# Mutating a nanobody against a family 25 carbohydrate-binding module protein

The target is a Bacillota protein containing a family 25 carbohydrate-binding module, and the sequence used here may be just one domain of it.

Target sequence: MLRNSNNEYEQNGLSIQPATPHPNSTVKIAYHGLLAQSGAHGLYAHVGFGRDWNHAQDFKMTKKSNIYEADVPVLRADTLNIAFKDCADNWDNNSGRNYSFDIGH

Starting nanobody (VHH): QVQLVESGGGLVQPGGSLRLSCAASGFSLRNKLMTWVRQAPGKGPEWIAVIINEVARNRTDSTKGRFTISRDNAKNTLYLQMTSLKPEDTALYYCAKEGPARGGLGYRGPGTQVTVSS

Folding the sequences together gives this model.
């Protein structure tokens, strides 16, 4: 049981732990959404901070049973933004809305 | 080079059914994440459903159970089967390939109009 997870996007197969990421800490991203369920080889979390996606970079995800995970350092900003991509140029960007989580102070 | 062309729209009475088609050329639908989107006049776009390989998800509660996304890889064609149509389903329907983060849709077709009216 994953206590203190943020499950806002549970229907999309995405959760993060802890529920509220804080600057200078690490957040665990757990994904079993569309790209994971499609049998994709190699998934990346594309992560950026704030409305302009500052310091955007890709984190290679590790498959653990049927769930892909990545540990991501949290920068000081208003939001943590995530989209997922595979090696075949497919994106799970939540129909253009992406996945966004408030960052604590 | 890459093209998506929708067809199958039209005028239908409430309770009716339609099957929309989206013919893809210039790329294969196999292993591609595809979506159907609708837009009614004066409203923002509404994602209906998405599909990649054998995995499909409904994205809009009001169409859940009534609309089904599918594909035929041999014909390189995406489908939206619509049943129990209601006047609020009236919209321009188009298929699209998802774009990168912040990029919205990568490619979309011009759409096919569905009008549900007595």
């Amino acid at each position: 049981m994953l206590r203190n997870s943020n499950n806002e996007y549970e229907q999309n197969g995405l959760s993060i732990q802890p529920a509220t990421p804080h600057p200078n800490s690490t957040v665990k991203i757990a994904y079993h959404g569309l790209l994971a369920q499609s049998g994709a080889h190699g998934l990346y979390a594309h992560v950026g901070f704030g409305r302009d996606w500052n310091h955007a970079q890709d984190f290679k995800m590790t498959k653990k049973s049927n769930i892909y995970e990545a540990d991501v350092p949290v920068l000081r900003a208003d939001t943590l933004n995530i989209a997922f991509k595979d090696c075949a140029d497919n994106w799970d960007n939540n129909s253009g809305r992406n996945y966004s989580f408030d960052i604590g102070h | 080079q890459v093209q998506l062309v929708e067809s199958g729209g039209g005028l239908v009475q409430p309770g009716g059914s339609l099957r929309l088609s989206c013919a893809a050329s210039g790329f294969s639908l196999r292993n591609k994440l595809m979506t159907w989107v609708r837009q009614a006049p004066g409203k923002g776009p509404e994602w209906i459903a998405v599909i990649i390989n054998e995995v499909a998800r409904n994205r809009t509660d009001s169409t859940k159970g009534r609309f089904t996304i599918s594909r035929d890889n041999a014909k390189n064609t995406l489908y939206l089967q619509m049943t129990s149509l209601k006047p609020e389903d009236t919209a321009l329907y188009y298929c699209a390939k998802e774009g990168p983060a912040r990029g919205g849709l990568g490619y979309r077709g011009p759409g096919t109009q569905v009008t549900v009216s007595s």

The site on the target combines helical residues L34, L35, Q37 and S38, strand residues D89, N90 and W91, and loop residues A88, N93, S95 and G96. All structures and effects on binding described here are computed, not measured.

Each candidate is built on the best design so far, called the incumbent, and compared with it. Target residues are always marked as such, and all others belong to the binder.

## K32Q and V55L

If we introduce K32Q in CDR1 and V55L in CDR2, should we expect the binder to improve?

Result: Yes, improvement is expected. K32 only grazes the target, whereas Q32 hydrogen-bonds to the backbone of target A88. The longer L55 keeps valine's contact with target Q37 and also reaches the hydrophobic target L34. Elsewhere, K97 gains a hydrogen bond to target N90. Either mutation could be responsible, and both carry forward.

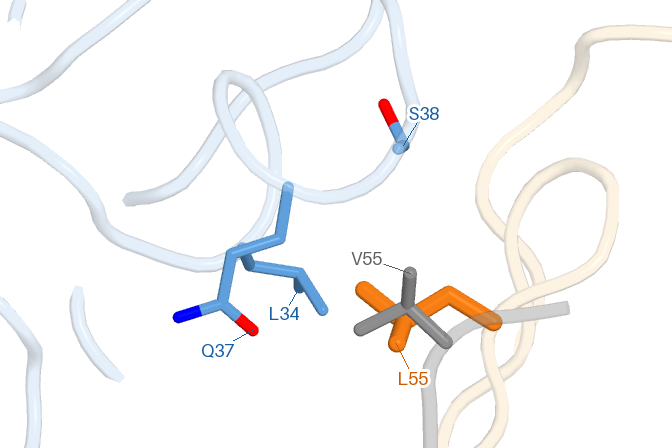
V55L beside target L34, Q37 and S38, with the old side chain gray, the new one orange and target residues blue. Only one of the repeated predictions is pictured each time, with dashes for its possible hydrogen bonds; the text counts only contacts that most of the models share.

## R57Y

What is the expected affinity change for R57Y in CDR2?

Result: A decrease, so the incumbent stays. Arginine's hydrogen bond to target Q37 gives way to tyrosine resting against target L34, while L55 loses its own contact there. The candidate seems to surrender a polar bond merely to exchange one hydrophobic contact for another.

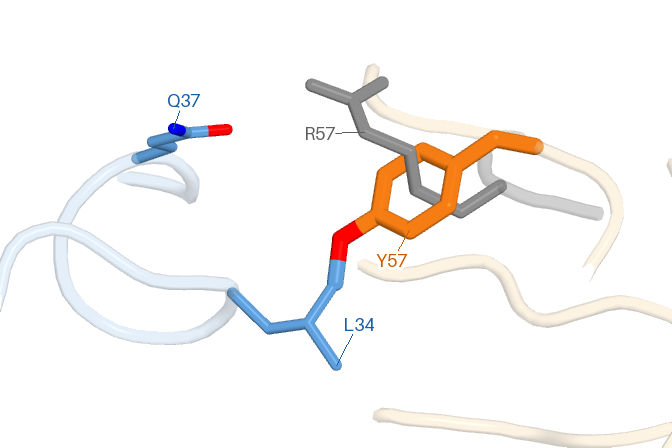
R57Y with target L34 and Q37.

## I52N

Would the CDR2 variant I52N bind more weakly than the incumbent, or more strongly?

Result: Far more weakly, the prediction says. Isoleucine nestles against target L34, S38 and N90, but asparagine retains only target S38, and L55 also loses target L34. A polar amide is probably a poor filler for this partly hydrophobic spot. I52 stays.

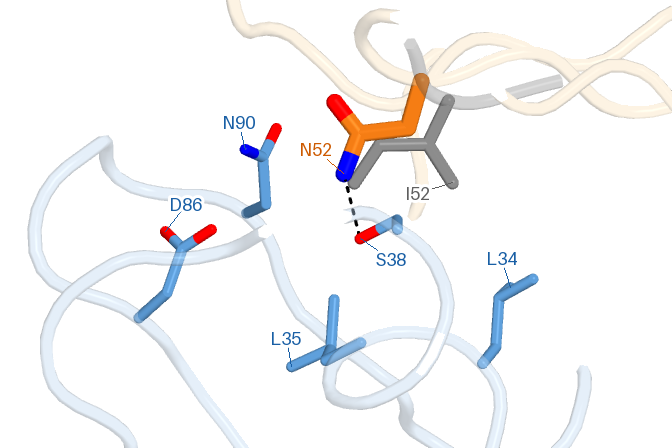
I52N among target L34, L35, S38, D86 and N90.

## E98P

Should we expect E98P in CDR3 to improve the binder?

Result: Yes, a gain is predicted, and this candidate becomes the incumbent. Both residues only brush target W91 and N93. The G104 backbone gains a hydrogen bond to target N93, although Q32, I52 and N53 lose contacts with target A88, N90 and S38, respectively. Proline may favor a useful loop shape, or removing the charge may help.

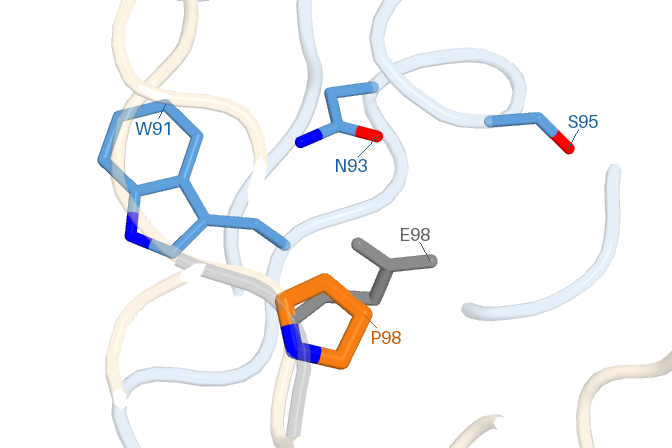
E98P near target W91, N93 and S95.

## A101G

What affinity change is expected from A101G in CDR3?

Result: An increase, and the mutation carries forward. Alanine lies against target W53 and bonds through its backbone to target N98. Glycine makes no lasting contact, and R102 also loses target W53. These losses do not explain the gain, though glycine might relieve strain in the loop.

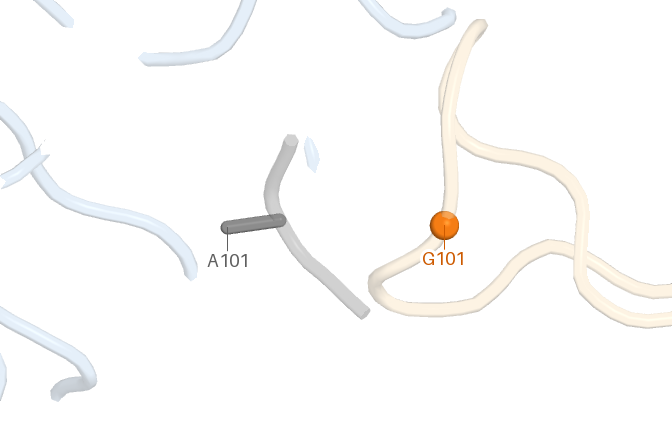
A101G, with the old binder laid onto the new pose and no target residue close enough to draw.

## N31T and K97L

Would N31T in CDR1 with K97L in CDR3 weaken binding or strengthen it?

Result: Weaken it, by prediction, so neither is kept. Position 31 retains its backbone hydrogen bond to target N90. Leucine, however, cannot replace lysine's bonds to target N90 and the backbone of target D89. That loss is the likelier cause, although the mutations are not tested separately.

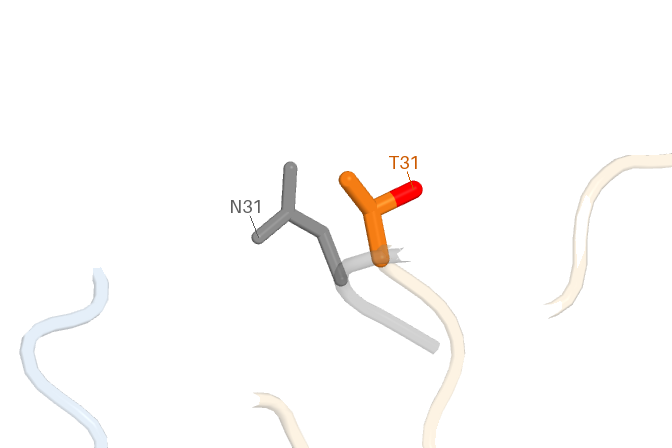
N31T, with no target residue near enough to show.

## Q32L and L55S

If we introduce Q32L and L55S, should we expect a better binder?

Result: No, expect a large decline, and the incumbent stands. Position 32 remains at the margin of target A88 and N90. The small, polar serine gives up leucine's packing against target L34, Q37 and S38, and N31 loses its backbone bond to target N90. Uncovering the helical patch plausibly hurts, but Q32L may contribute.

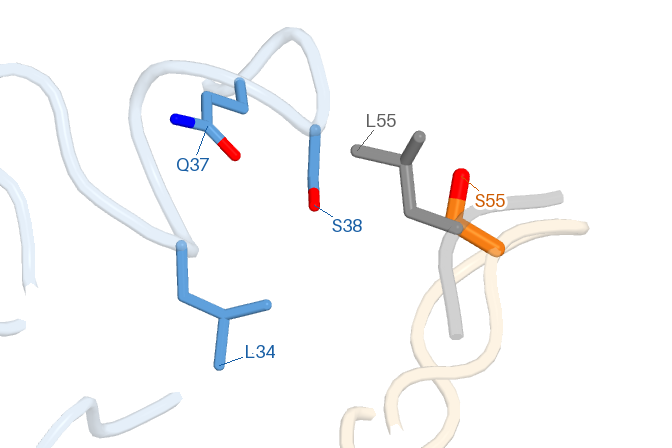
L55S facing target L34, Q37 and S38.

## L33N and L55Y

What is the expected affinity change for L33N in CDR1 combined with L55Y?

Result: A large decrease, so both are dropped. N33 keeps its contacts with target N90 and bonds to the backbone of target W91, while Y55 bonds to the backbone of target Q37. Yet both positions lose target L34, and W47, G99 and P100 lose contacts too. The added hydrogen bonds apparently cannot make up for the lost packing.

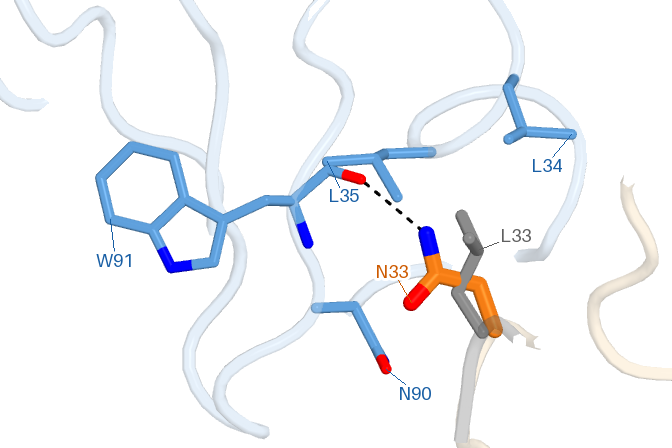
L33N with target L34, L35, N90 and W91.

## G104S

Would the CDR3 variant G104S bind more weakly than the incumbent, or more strongly?

Result: More weakly, as modelled, so G104 stays. The backbone hydrogen bond from position 104 to target N93 disappears, and G99 switches its backbone bond from target N93 to target W91. Even a small side chain may disturb the loop's fit here.

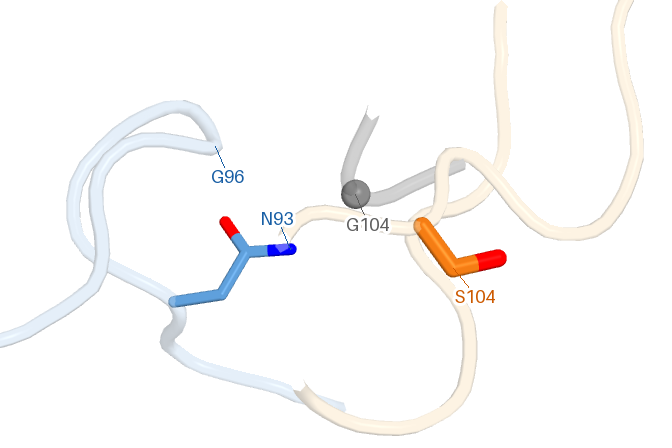
G104S beside target N93 and G96.

## Q32K and I52L

Should we expect improvement from Q32K together with I52L?

Result: No, expect a decline, and neither is adopted. The restored lysine, like the glutamine, hardly meets the target. L52 keeps target S38 but loses target L34, suggesting that shape matters at position 52 as well as hydrophobicity. The two effects cannot be separated here.

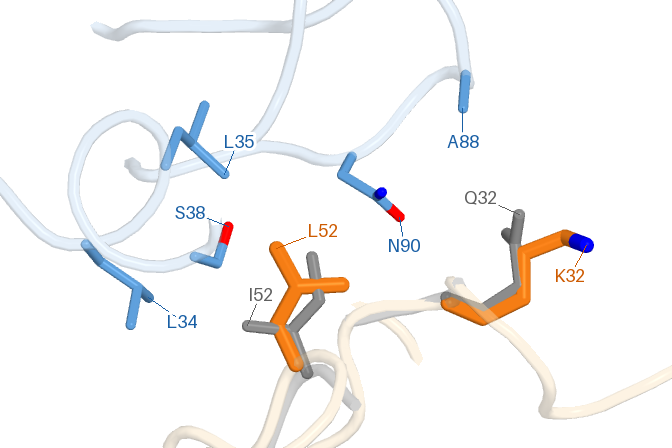
I52L and Q32K with target L34, L35, S38, A88 and N90.

## G99T

How is affinity expected to change with G99T in CDR3?

Result: It is predicted to fall, so G99 stays. The backbone bond to target N93 survives, and W47, I52 and N53 even gain contacts, which leaves the decline unexplained. Perhaps branched threonine suits the loop's backbone geometry less well than glycine.

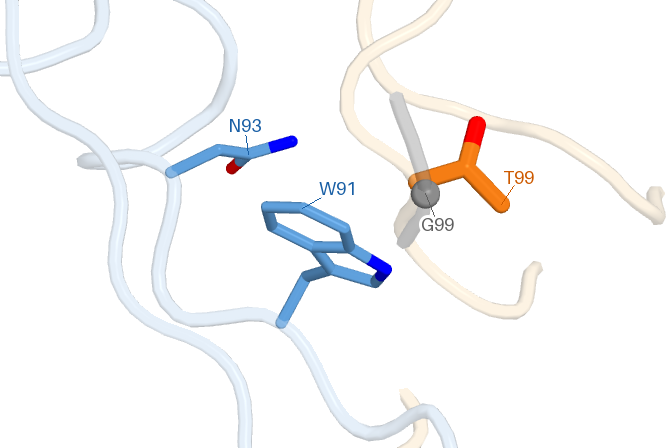
G99T next to target W91 and N93.

## R59Y and G104E

Would R59Y in CDR2 with G104E make binding weaker or stronger?

Result: Far weaker, by prediction, and both are discarded. In the incumbent, R59 skims target L34 and S95, while the G104 backbone bonds to target N93. The candidate cannot be placed reliably on the target, so its contacts are unknown. The earlier G104S result casts suspicion on glutamate without clearing R59Y.

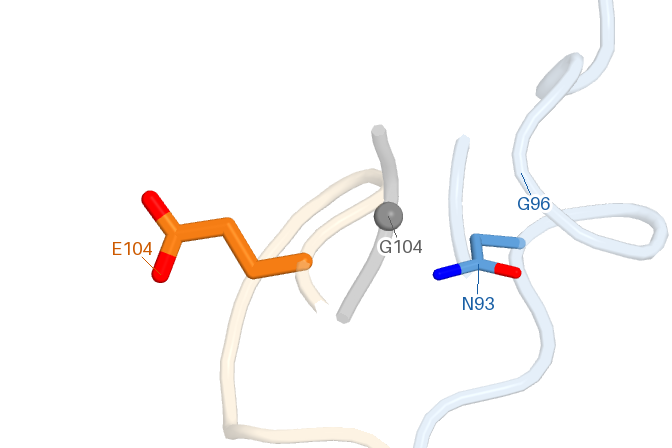
G104E with target N93 and G96.

## K97S and G104T

If we introduce K97S and G104T, should we expect the binder to improve?

Result: No, expect a steep decline, leaving the incumbent in place. Serine, probably too short, loses lysine's hydrogen bonds to target D89 and N90. Threonine loses glycine's backbone bond to target N93. Either loss could matter, and contacts regained by I52 and N53 do not compensate.

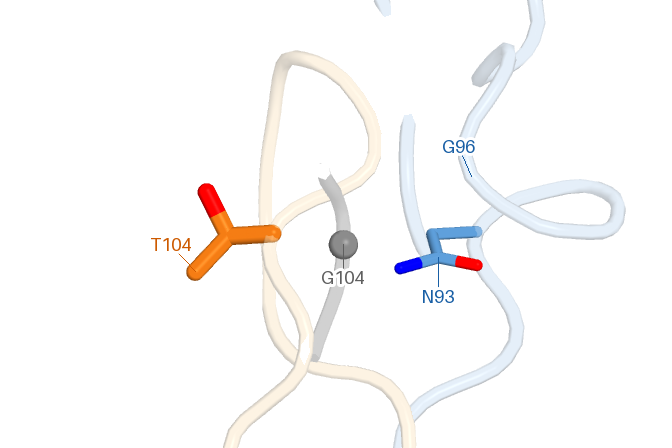
G104T near target N93 and G96.

## L33I

What is the expected affinity change for the L33I variant?

Result: A large decrease, so L33 stays. Isoleucine preserves the packing against target L34 and N90 and the backbone bond to the latter. However, W47 loses target G96 and G99 loses its bond to target N93, as in the candidate carrying L33N. Leucine's particular shape may help seat the rest of the interface.

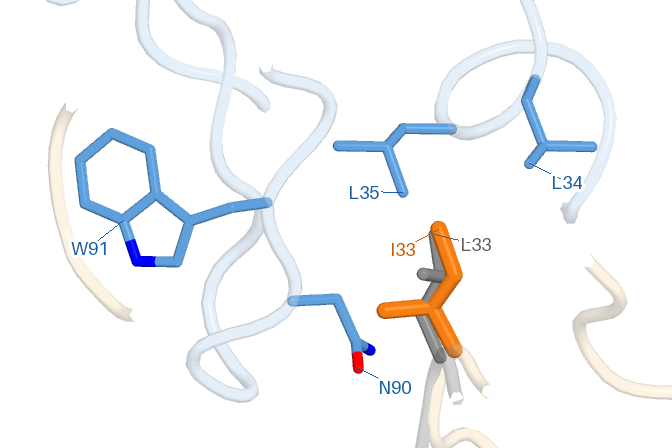
L33I among target L34, L35, N90 and W91.

## S28T

Would the CDR1 variant S28T bind more weakly than the incumbent, or more strongly?

Result: Probably neither, as predicted binding is roughly equal. Neither side chain holds a contact with the target, which may explain the tolerance. I52 and N53 regain contacts with target N90 and S38 without evident benefit, and the mutation is not kept.

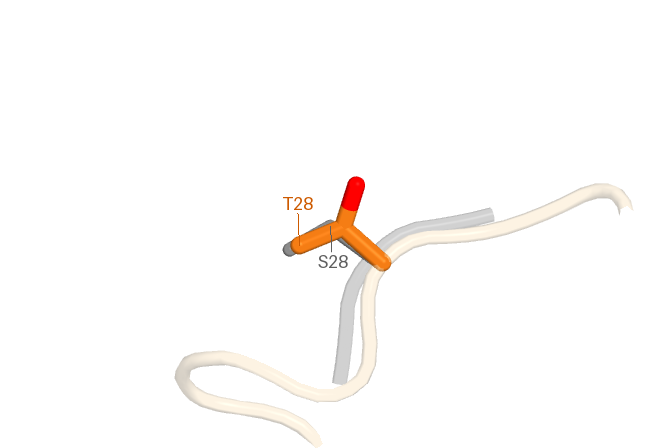
S28T, with no target residue within drawing range.

## P98E

Should we expect the binder to improve if P98E restores the original glutamate?

Result: No, expect a large decline, so P98 stays. Position 98 still makes only glancing contact. Q32, I52 and N53 recover contacts, but K97 and G99 lose their bonds to target N90 and N93, and W47 loses target G96. This again suggests that proline acts indirectly, perhaps by organizing CDR3.

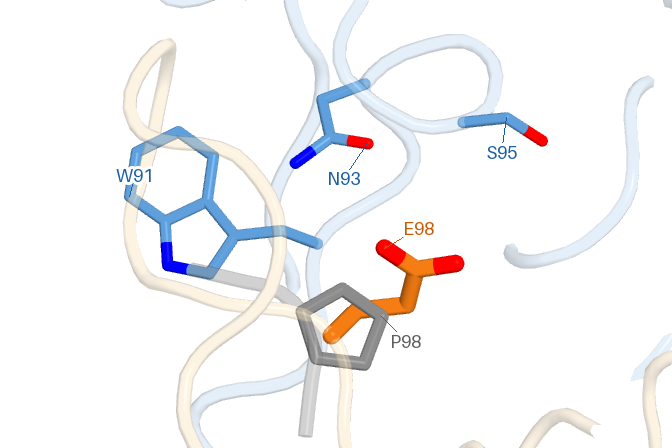
P98E beside target W91, N93 and S95.

## N31G

What affinity change is expected from N31G?

Result: None to speak of, and the incumbent remains. The hydrogen bond to target N90 uses the backbone of position 31, so glycine can make it too. I52 also regains contact with target N90. The asparagine side chain appears dispensable.

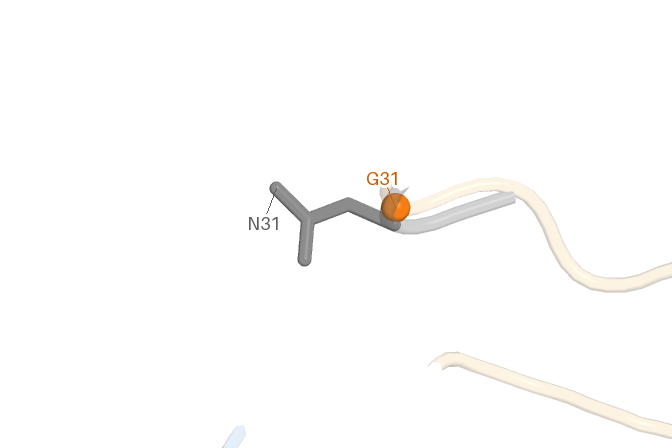
N31G, with no target residue close enough to appear.

## Q32Y and R57V

Would Q32Y with R57V weaken binding or strengthen it?

Result: Much weaker binding is predicted, and neither is kept. Tyrosine stays on the fringe of target A88 and N90. Valine loses arginine's hydrogen bond to target Q37 and scarcely reaches target L34, while K97 loses its bond to target N90. The lost arginine bond echoes R57Y, though Q32Y may share the blame.

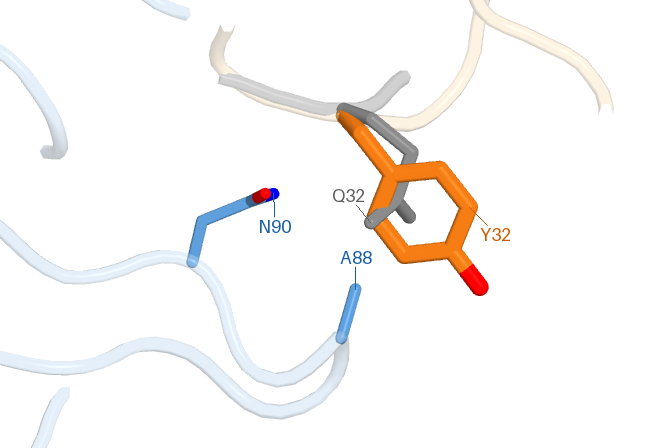
Q32Y with target A88 and N90.

## G103D

If we introduce G103D in CDR3, should we expect improvement?

Result: No, expect no meaningful change, so G103 stays. Glycine and aspartate both merely brush target G96. Unlike neighboring position 104, this one seems to have room for a side chain, even a charged one.

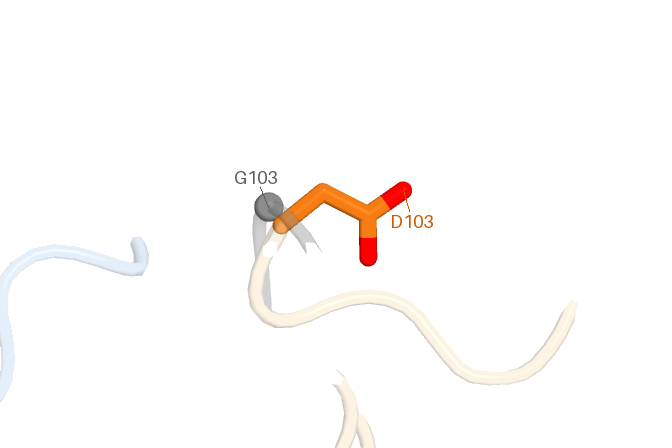
G103D, with no target residue near enough to draw.

## The resulting design

The best design overall carries K32Q, V55L, E98P and A101G. It is predicted to bind far better than the starting nanobody, and its interface is modelled with confidence.

Final sequence: QVQLVESGGGLVQPGGSLRLSCAASGFSLRNQLMTWVRQAPGKGPEWIAVIINELARNRTDSTKGRFTISRDNAKNTLYLQMTSLKPEDTALYYCAKPGPGRGGLGYRGPGTQVTVSS

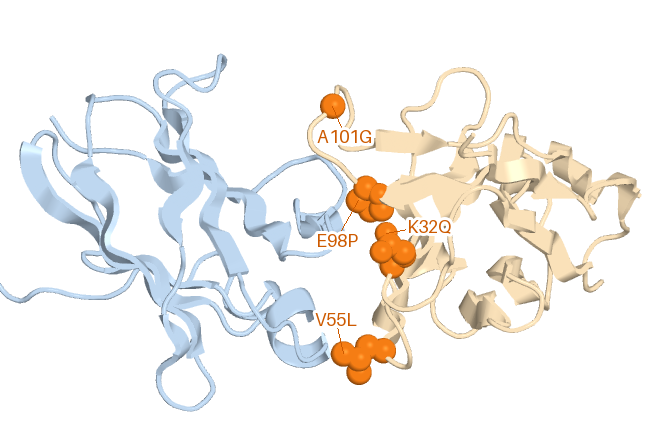
The whole final complex, with the target pale blue, the binder pale orange and side chains that differ from the start as orange spheres.

## What this target wants from a binder

Around target L34, the predictions favor aliphatic side chains of particular shapes: leucine at 33, isoleucine at 52 and leucine at 55. Polar replacements fare badly, alone or in pairs, and even the conservative L33I is costly. Framework W47 adds packing against target S95 and G96, though no candidate tests it.

For the polar contacts, the predictions favor long hydrogen-bond donors: R57 for target Q37, and K97 for target N90 and the backbone of target D89. Every candidate replacing either one declines. The binder's backbone supplies further bonds, from positions 31 and 33 to target N90 and from 99 and 104 to target N93.

In CDR3, they favor proline at 98 and glycine at 99, 101 and 104, with P100 resting against target W91. Positions 28, 31 and 103 each tolerate the single mutation tried there. The changes to avoid are adding side chains at the three favored glycines, returning glutamate to 98, and trading the fit around target L34 for extra hydrogen bonds.